# Antibody Fv variants against a nucleotide pyrophosphohydrolase

The target is a nucleotide pyrophosphohydrolase from Gammaproteobacteria, possibly a single domain of the protein.

Target sequence: MNLLEKVLFLEQEAADFGFQWETTAQIIEQIQSECMEISEHLQSKQSMNQSGLQEEIGDLLHAVFSLCVYCQFSPQDTLKKTLEKFERRLQAVKTVAKEKKLNNLQGQSFDELMLIWNLAKKRVG

Starting Fv: VH: QVQLVQSGAEVKKPGASVKVSCKASGYNITEFYMHWVRQAPGQGLEWMGRIGGRPQFVKYAPRLQDRVTMTRDTSTSTVYMELSSLRSEDTAVYYCARLAVVFEPYWGQGTTVTVSS VL: DVVMTQSPLSLPVTLGQPASISCKSSQSLQTRKGPNKLNWFQQRPGQSPRRLIYWASRRASGVPDRFSGSGSGTDFTLKISRVEAEDVGVYYCMQTFSARHTFGQGTRLEIK

The two are predicted to dock like this:
Amino acid sequence: MNLLEKVLFLEQEAADFGFQWETTAQIIEQIQSECMEISEHLQSKQSMNQSGLQEEIGDLLHAVFSLCVYCQFSPQDTLKKTLEKFERRLQAVKTVAKEKKLNNLQGQSFDELMLIWNLAKKRVG
Amino acid sequence: QVQLVQSGAEVKKPGASVKVSCKASGYNITEFYMHWVRQAPGQGLEWMGRIGGRPQFVKYAPRLQDRVTMTRDTSTSTVYMELSSLRSEDTAVYYCARLAVVFEPYWGQGTTVTVSS
Amino acid sequence: DVVMTQSPLSLPVTLGQPASISCKSSQSLQTRKGPNKLNWFQQRPGQSPRRLIYWASRRASGVPDRFSGSGSGTDFTLKISRVEAEDVGVYYCMQTFSARHTFGQGTRLEIK
Repeated sequence: MNLLEKVLFLEQEAADFGFQWETTAQIIEQIQSECMEISEHLQSKQSMNQSGLQEEIGDLLHAVFSLCVYCQFSPQDTLKKTLEKFERRLQAVKTVAKEKKLNNLQGQSFDELMLIWNLAKKRVG
Repeated sequence: QVQLVQSGAEVKKPGASVKVSCKASGYNITEFYMHWVRQAPGQGLEWMGRIGGRPQFVKYAPRLQDRVTMTRDTSTSTVYMELSSLRSEDTAVYYCARLAVVFEPYWGQGTTVTVSS
Repeated sequence: DVVMTQSPLSLPVTLGQPASISCKSSQSLQTRKGPNKLNWFQQRPGQSPRRLIYWASRRASGVPDRFSGSGSGTDFTLKISRVEAEDVGVYYCMQTFSARHTFGQGTRLEIK
């Protein structure tokens, strides 16, 4: 059982046991709470080690997949669809860069990167 | 453009029941708790309970749990609060409210319930 | 359940001056790795309540920056840096730490 299948299995097992979400808004609040914990972590002068930050990011990933399962979507299918979209757009970004006579995008400002990204999105969806 | 519209004012005798409706528009009521809050004349706010995305997900204030029932009808996008065995101290304005934290709150216009002999 | 105690219950303030309202809970509202589950509401005369602050210190959308919330655990404060005429009304704290929510008694803010 791969990890994305395991997420679905564990969420279903928890719900069957009675450990379940009651509303979509409840899950959204949890996601935002996890984001706030990460932000406070990154801003703290008593900053924790990297494994603590990794744990907080993992809690965020779990909360997002909880929403996915609650909405009756497969985590694996959902991630596959978004990665296929990113791959398609990344190839278009490379094409746009070549048209601008750039071998790569190193050194470009973030604003310039976003312009190229938006062109790629327009081309391939 | 979320809107919560409540049923009209009620006058009741002690011992009777009242059922207040709250019709929601602009969102799907199964995705949020609907809360009921009342305010007696000149008094503060009292949380009465909430109903969740499924009708079994209810929670009531302990003081009221023996007398209050909250239900919903998703086909009409309407939530109901019924309070039984009314007493004069139940005279209040009754509000439905969507109070989910991190979302914009919305309140119904309020329903005045008067309990008098 | 969680008892919320506000002070003062009546707060006369001169226009343009600061105001401060205290709210104490009978138990900690601090979640283990998350926010304090404390809200502040404003009810203007003849109107429905409006959320000002959530998670003890986060301003709700459209709330002026003269309103601020602070505190943690059991002790919380709402401050208004410069009171305006439109700020007249009753202010409530409310905890959402427990599934059974509770309000404080309310603090009536009036202009002297």

The site comprises a target loop, Q20 to T23, and the helical surface from T24 to E37, with E55, D59 and Y70 nearby. Binder residues carry HC or LC for the heavy or light chain, and unprefixed residues belong to the target. Numbering is sequential along each chain.

At the start, HC Y33, HC G53 and HC F57 meet the loop, while HC E31, HC F32 and HC V101 to F103 follow the helix from T24 to Q32. The light chain covers its far end, from E29 to E37. Every structure and outcome here reflects a computational prediction rather than a measurement. Each variant is built on and compared with the reference, the best design so far.

## 1. HC F32->R/HC F103->H

In this binder, HC F32->R/HC F103->H sharply reduces predicted binding. In the reference, both phenylalanines rest against A25, and HC F103 also reaches I28. The variant has no reliable bound pose. More polar side chains probably suit this hydrophobic patch poorly, though the two effects cannot be separated.

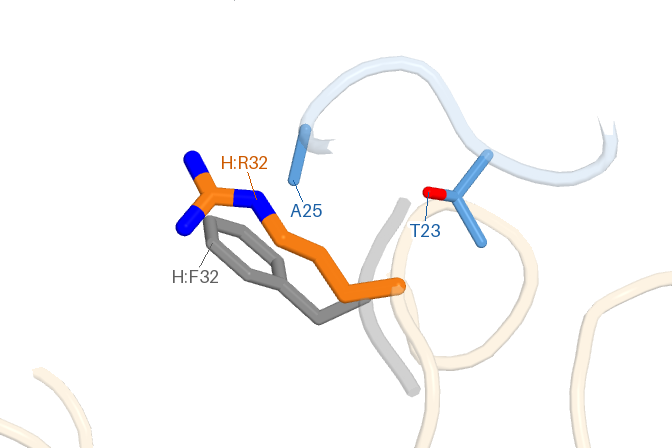
HC F32->R near T23 and A25, with the variant overlaid on the reference pose, the old side chain in gray, the new one in orange and target residues in blue. These views use one predicted model apiece and draw its polar contacts as dashes; the text follows the consensus of the predictions, so the two can differ.

## 2. HC R54->Y/LC K33->R

For the HC R54->Y/LC K33->R variant, predicted affinity holds steady. HC 54 trades a glancing contact with Q20 for equally faint ones with E22 and Y70. LC K33 only brushes E37 and E55, whereas arginine forms salt bridges with E55 and D59. The charges match, but such pairs may gain little over contact with water. The starting design remains the reference.

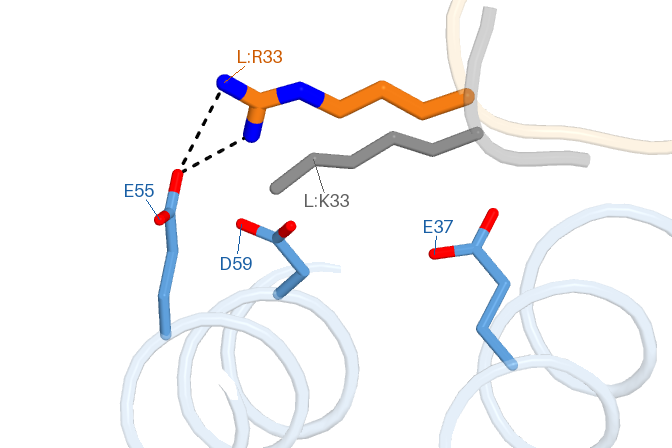
LC K33->R with target E37, E55 and D59.

## 3. HC R54->K/HC V101->I

Variant HC R54->K/HC V101->I has a computed affinity similar to the reference. Lysine at HC 54 gives up the faint Q20 contact and finds no lasting partner. Isoleucine at HC 101 lies against E29 as valine does, so its extra carbon appears to add little. Neither mutation is kept.

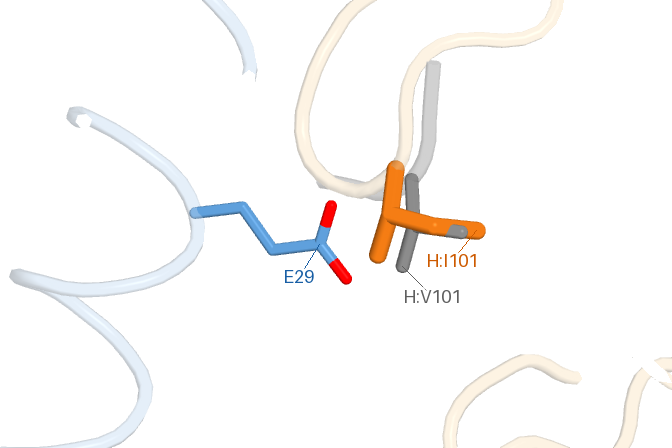
HC V101->I beside target E29.

## 4. HC E31->L/HC F57->L

The pair HC E31->L/HC F57->L greatly weakens modelled binding. In the reference, HC E31 leans on T24 and shares a backbone hydrogen bond with A25, while HC F57 covers Q20 and E22. The variant cannot be placed with confidence. Losing a polar group beside T24, a flat ring against the loop, or both could be responsible.

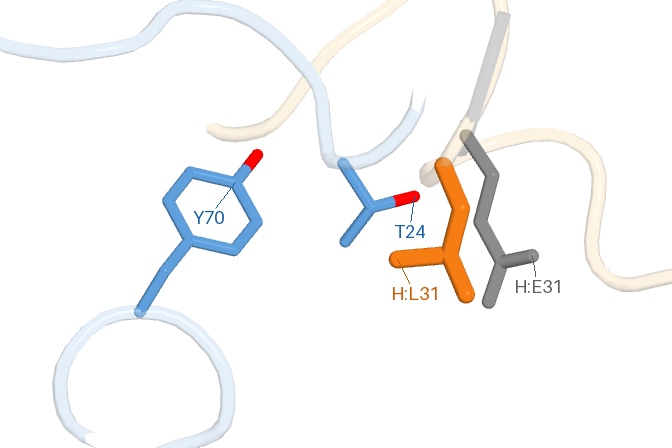
HC E31->L with target T24 and Y70.

## 5. HC Y33->K/LC W55->Y

For HC Y33->K/LC W55->Y, expected affinity declines steeply. HC Y33 hydrogen-bonds to E22 and lies against E22 and T23, and LC W55 spans Q32, S33 and M36. No dependable pose emerges for their replacements. Tyrosine may cover the helix less well than tryptophan, and a positive charge at a position facing E22 is not enough to rescue the pair.

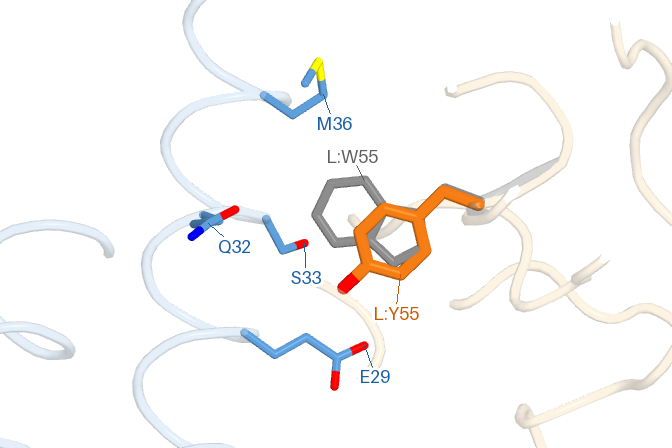
LC W55->Y, overlaid on the reference pose, with target E29, Q32, S33 and M36.

## 6. HC Y33->I/HC F57->R

Variant HC Y33->I/HC F57->R has a higher predicted affinity than the reference. Isoleucine keeps the T23 contact but loses those with E22, and arginine at HC 57 only grazes Q20 and E22. Meanwhile, HC R54 gains a backbone-to-backbone hydrogen bond with E22.

The thinner contacts at the mutated positions do not explain the gain. Removing a bulky ring may let CDR-H2 settle differently against the target loop. Both mutations enter the new reference.

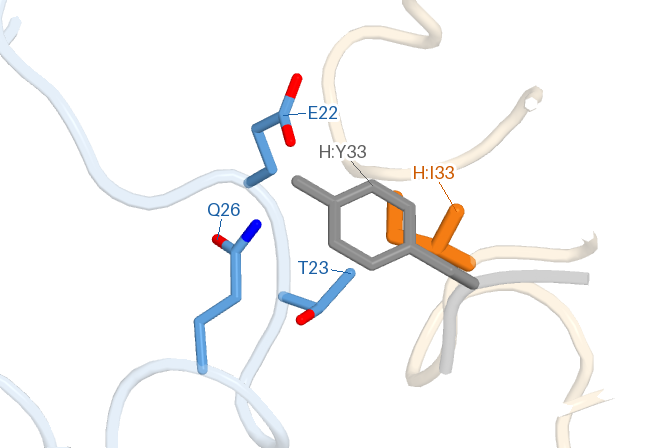
HC Y33->I with target E22, T23 and Q26.

## 7. HC F32->Y/HC G53->M

In this background, HC F32->Y/HC G53->M strongly reduces computed binding. HC F32 sits on A25, and HC G53 lies just within reach of E22 and T23. The variant yields no trustworthy pose. Methionine may crowd the loop or disfavor a backbone shape that glycine allows, and the tyrosine hydroxyl could also be unwelcome near A25.

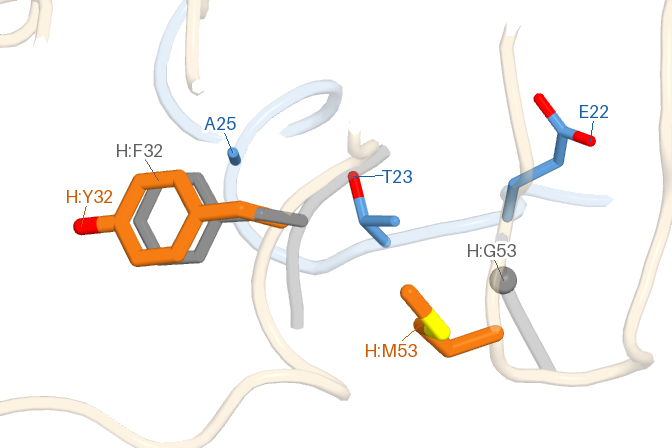
HC F32->Y/HC G53->M with target E22, T23 and A25.

## 8. HC E31->D/HC I33->H

For the HC E31->D/HC I33->H variant, predicted affinity improves. In the reference, HC E31 hydrogen-bonds to T24. Aspartate retains that bond and adds backbone hydrogen bonds to T24 and A25. Where isoleucine meets only T23, histidine hydrogen-bonds to E22 and fits against E22, T23 and Q26. HC R54 also gains a backbone hydrogen bond to Y70.

The shorter acid plausibly draws CDR-H1 toward the start of the helix, while histidine offers a compact, polar ring to a polar surface. Neither can be credited alone, and both are carried into the new reference.

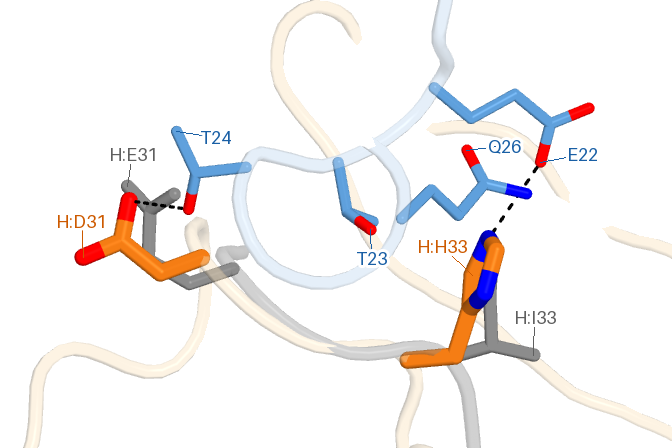
HC E31->D/HC I33->H with target E22, T23, T24 and Q26.

## 9. LC P35->L/LC R58->N

Variant LC P35->L/LC R58->N is about level with the reference in modelled affinity. Proline rests on M36, whereas leucine only skims S33 and M36, and LC 58 stays at the fringe of M36. LC K33 gains salt bridges with E34, E37 and D59 as LC K37 loses its bridge to E29. These shifts may offset one another, and the reference stands.

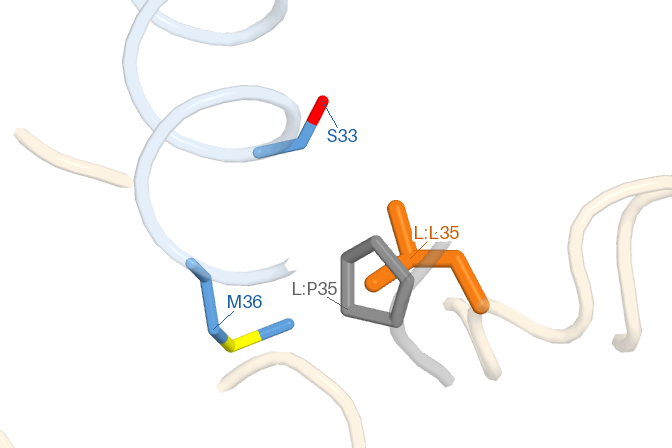
LC P35->L beside target S33 and M36.

## 10. HC D31->T/HC A100->S

Introducing HC D31->T/HC A100->S markedly weakens predicted binding. Threonine preserves the backbone bonds to T24 and A25 but loses the side-chain hydrogen bond to T24. Serine at HC 100 loses alanine's light contact with A25. A new salt bridge from LC K33 to D59 does not compensate. The result suggests that the carboxylate at HC 31 matters, although a hydroxyl near A25 may carry its own cost.

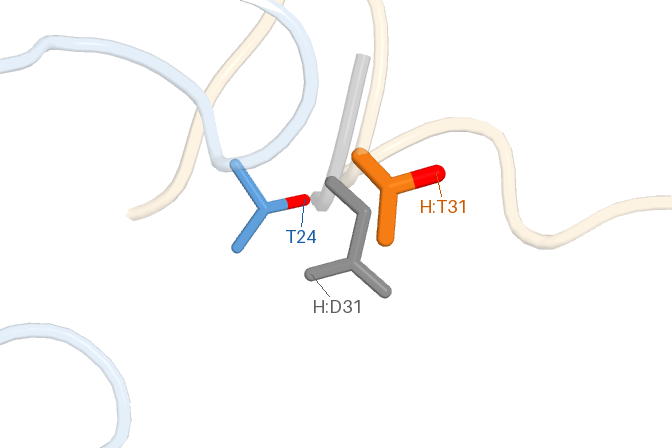
HC D31->T beside target T24.

## 11. HC H33->L/HC R50->Y

For HC H33->L/HC R50->Y, computed affinity declines. Leucine retains T23 but lacks histidine's hydrogen bond to E22 and its fit against E22 and Q26. At HC 50, a salt bridge with E22 gives way to a tyrosine that hydrogen-bonds to it and lies alongside. Both mutations alter the surroundings of E22, which probably ends up less well complemented.

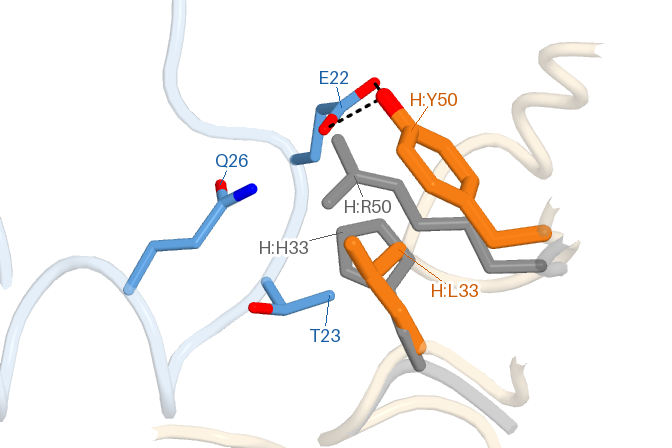
HC H33->L/HC R50->Y with target E22, T23 and Q26.

## 12. HC H33->A/HC V102->P

Variant HC H33->A/HC V102->P has a far lower expected affinity than the reference. Alanine leaves only a marginal T23 contact in place of histidine's network, though HC R57 now reaches Q20. Proline meets E29 and Q32 as valine does. The contacts point toward the missing histidine, but proline could also strain CDR-H3.

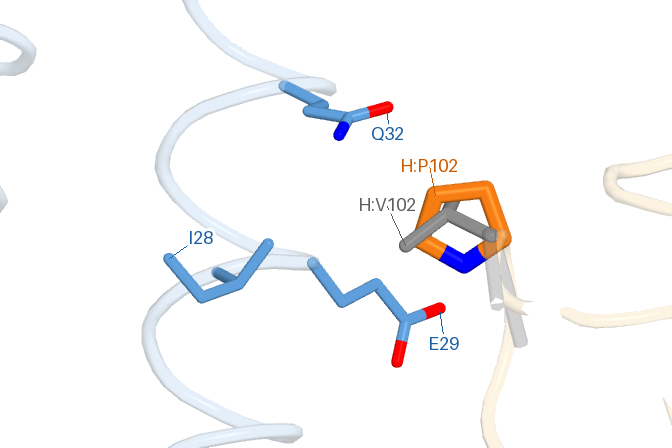
HC V102->P with target I28, E29 and Q32.

## 13. HC F32->M/HC H33->S

In this binder, HC F32->M/HC H33->S severely reduces modelled binding. Methionine maintains the A25 contact, but serine loses E22 and Q26 and scarcely reaches T23. Neighboring HC D31 also loses its side-chain hydrogen bond to T24, which suggests that these adjacent CDR-H1 residues help position one another.

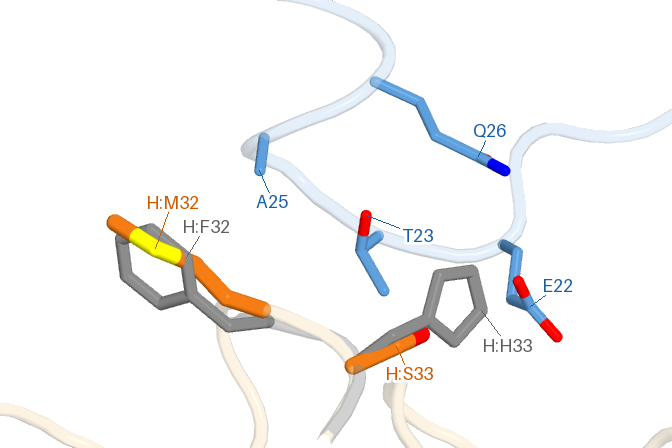
HC F32->M/HC H33->S with target E22, T23, A25 and Q26.

## 14. HC R50->S/LC K33->R

For the HC R50->S/LC K33->R variant, predicted affinity is essentially unchanged. Serine gives up the salt bridge from HC 50 to E22, but HC K59 forms one instead, which may cover the loss. At LC 33, arginine pairs with D59 where lysine pairs with E55. The charge pairs seem to rearrange at little cost, and neither mutation is kept.

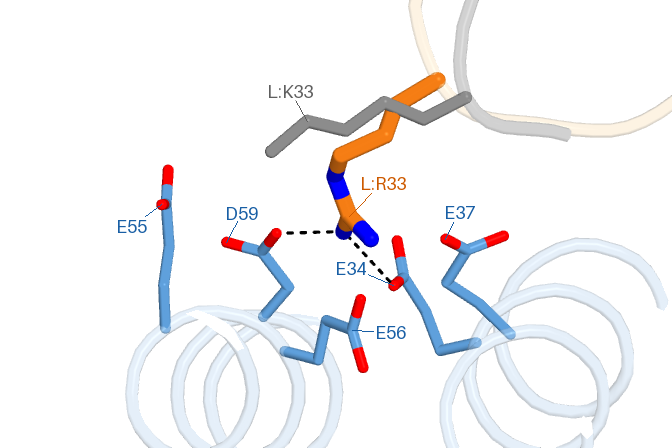
LC K33->R among target E34, E37, E55, E56 and D59.

## 15. HC H33->F/HC G53->E

Variant HC H33->F/HC G53->E falls far below the reference in computed affinity. Its pose is too uncertain to assign contacts. Phenylalanine cannot reproduce histidine's hydrogen bond to E22. HC G53 lies close to E22, T23 and Y70, so glutamate would add bulk and negative charge beside a target acid. Either mutation could account for the drop.

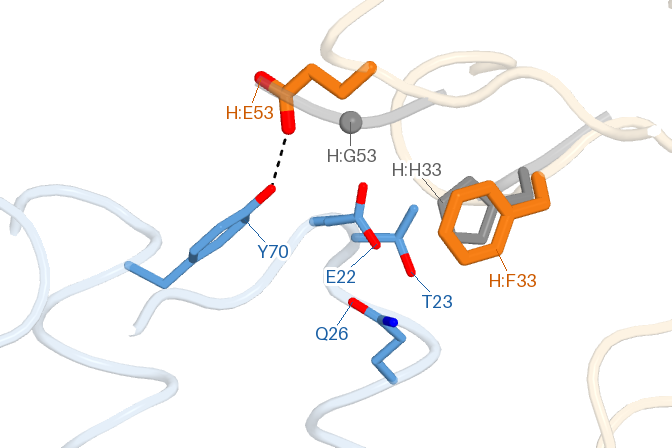
HC H33->F/HC G53->E with target E22, T23, Q26 and Y70.

## 16. HC D31->L/HC F103->V

The pair HC D31->L/HC F103->V greatly reduces predicted binding, and no reliable complex results. Leucine cannot make aspartate's side-chain hydrogen bond to T24, and valine is probably too short to cover A25 and I28 as phenylalanine does. This agrees with variants 1 and 4, although none of them isolates either position.

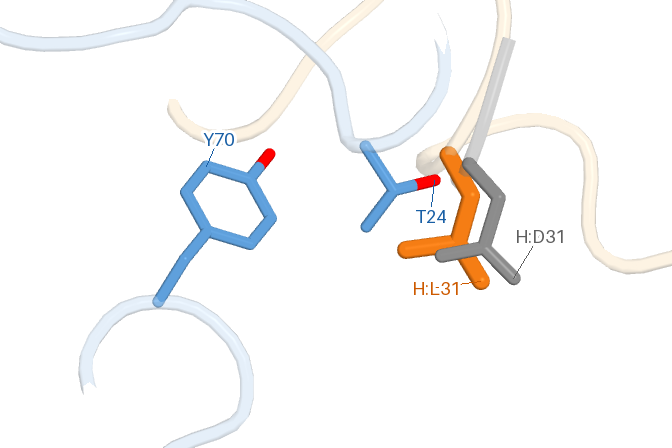
HC D31->L with target T24 and Y70.

## 17. HC R57->F/LC R32->S

For HC R57->F/LC R32->S, modelled affinity improves. Arginine at HC 57 lies against E22 alone, while the restored phenylalanine covers both Q20 and E22. LC 32 has no persistent target contact before or after, and HC D31 loses its backbone bond to T24.

Broader coverage of the loop is the simplest reading, and would suggest that variant 6 gains despite its arginine. However, the background differs, and an indirect effect of LC S32 remains possible. Both mutations are kept.

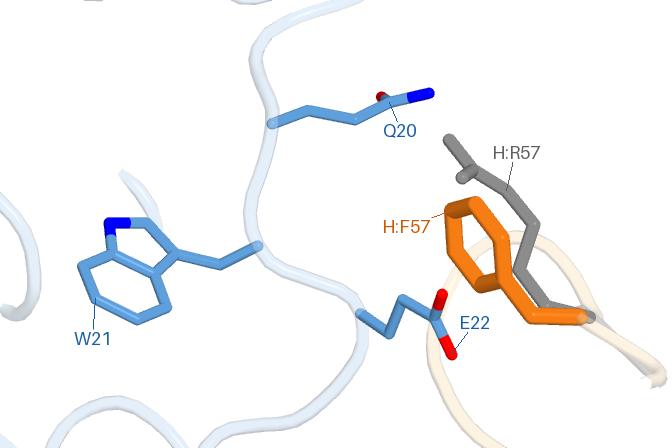
HC R57->F with target Q20, W21 and E22.

## The final reference

Variant 17 is the best design of the series. Its predicted binding is far better than that of the start, and its interface is modelled with moderate confidence. The net mutations are HC E31->D/HC Y33->H/LC R32->S.

Final Fv: VH: QVQLVQSGAEVKKPGASVKVSCKASGYNITDFHMHWVRQAPGQGLEWMGRIGGRPQFVKYAPRLQDRVTMTRDTSTSTVYMELSSLRSEDTAVYYCARLAVVFEPYWGQGTTVTVSS VL: DVVMTQSPLSLPVTLGQPASISCKSSQSLQTSKGPNKLNWFQQRPGQSPRRLIYWASRRASGVPDRFSGSGSGTDFTLKISRVEAEDVGVYYCMQTFSARHTFGQGTRLEIK

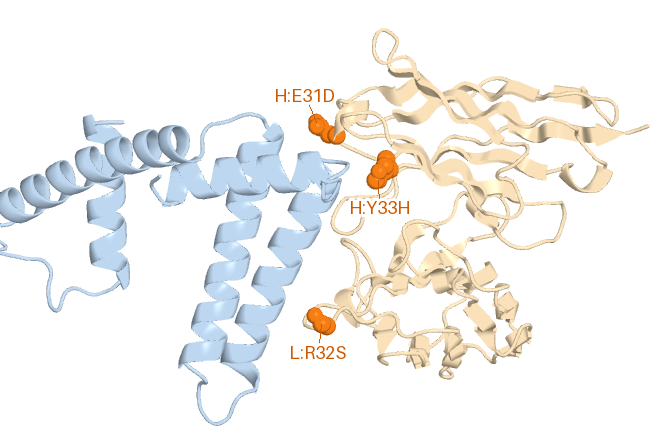
The whole final complex, with the target in pale blue, the binder in pale orange and side chains that differ from the start as orange spheres.

## What this target wants from a binder

The predictions favor a close, polar fit where the target loop enters the helix. That means a short acid at HC 31 to hydrogen-bond with T24, and histidine at HC 33 to bond with E22 while meeting T23 and Q26. Around this core they favor aromatic surfaces: HC F32 on A25, HC F103 on A25 and I28, HC F57 over Q20 and E22, and LC W55 along the helix from E29 to M36. Glycine appears to suit HC 53, next to the backbone bond between HC R54 and E22.

There is more latitude in the side chains at HC 50, 54 and 101 and at LC 33, 35 and 58. Extra salt bridges from LC 33 to the target's acidic patch bring no clear predicted gain.

Because the mutations come in pairs, each single-position preference is an inference. Within that limit, the predictions argue against removing the acid at HC 31, placing a very small residue at HC 33, adding bulk at HC 53, or replacing the aromatic residues at HC 32, HC 103 and LC 55.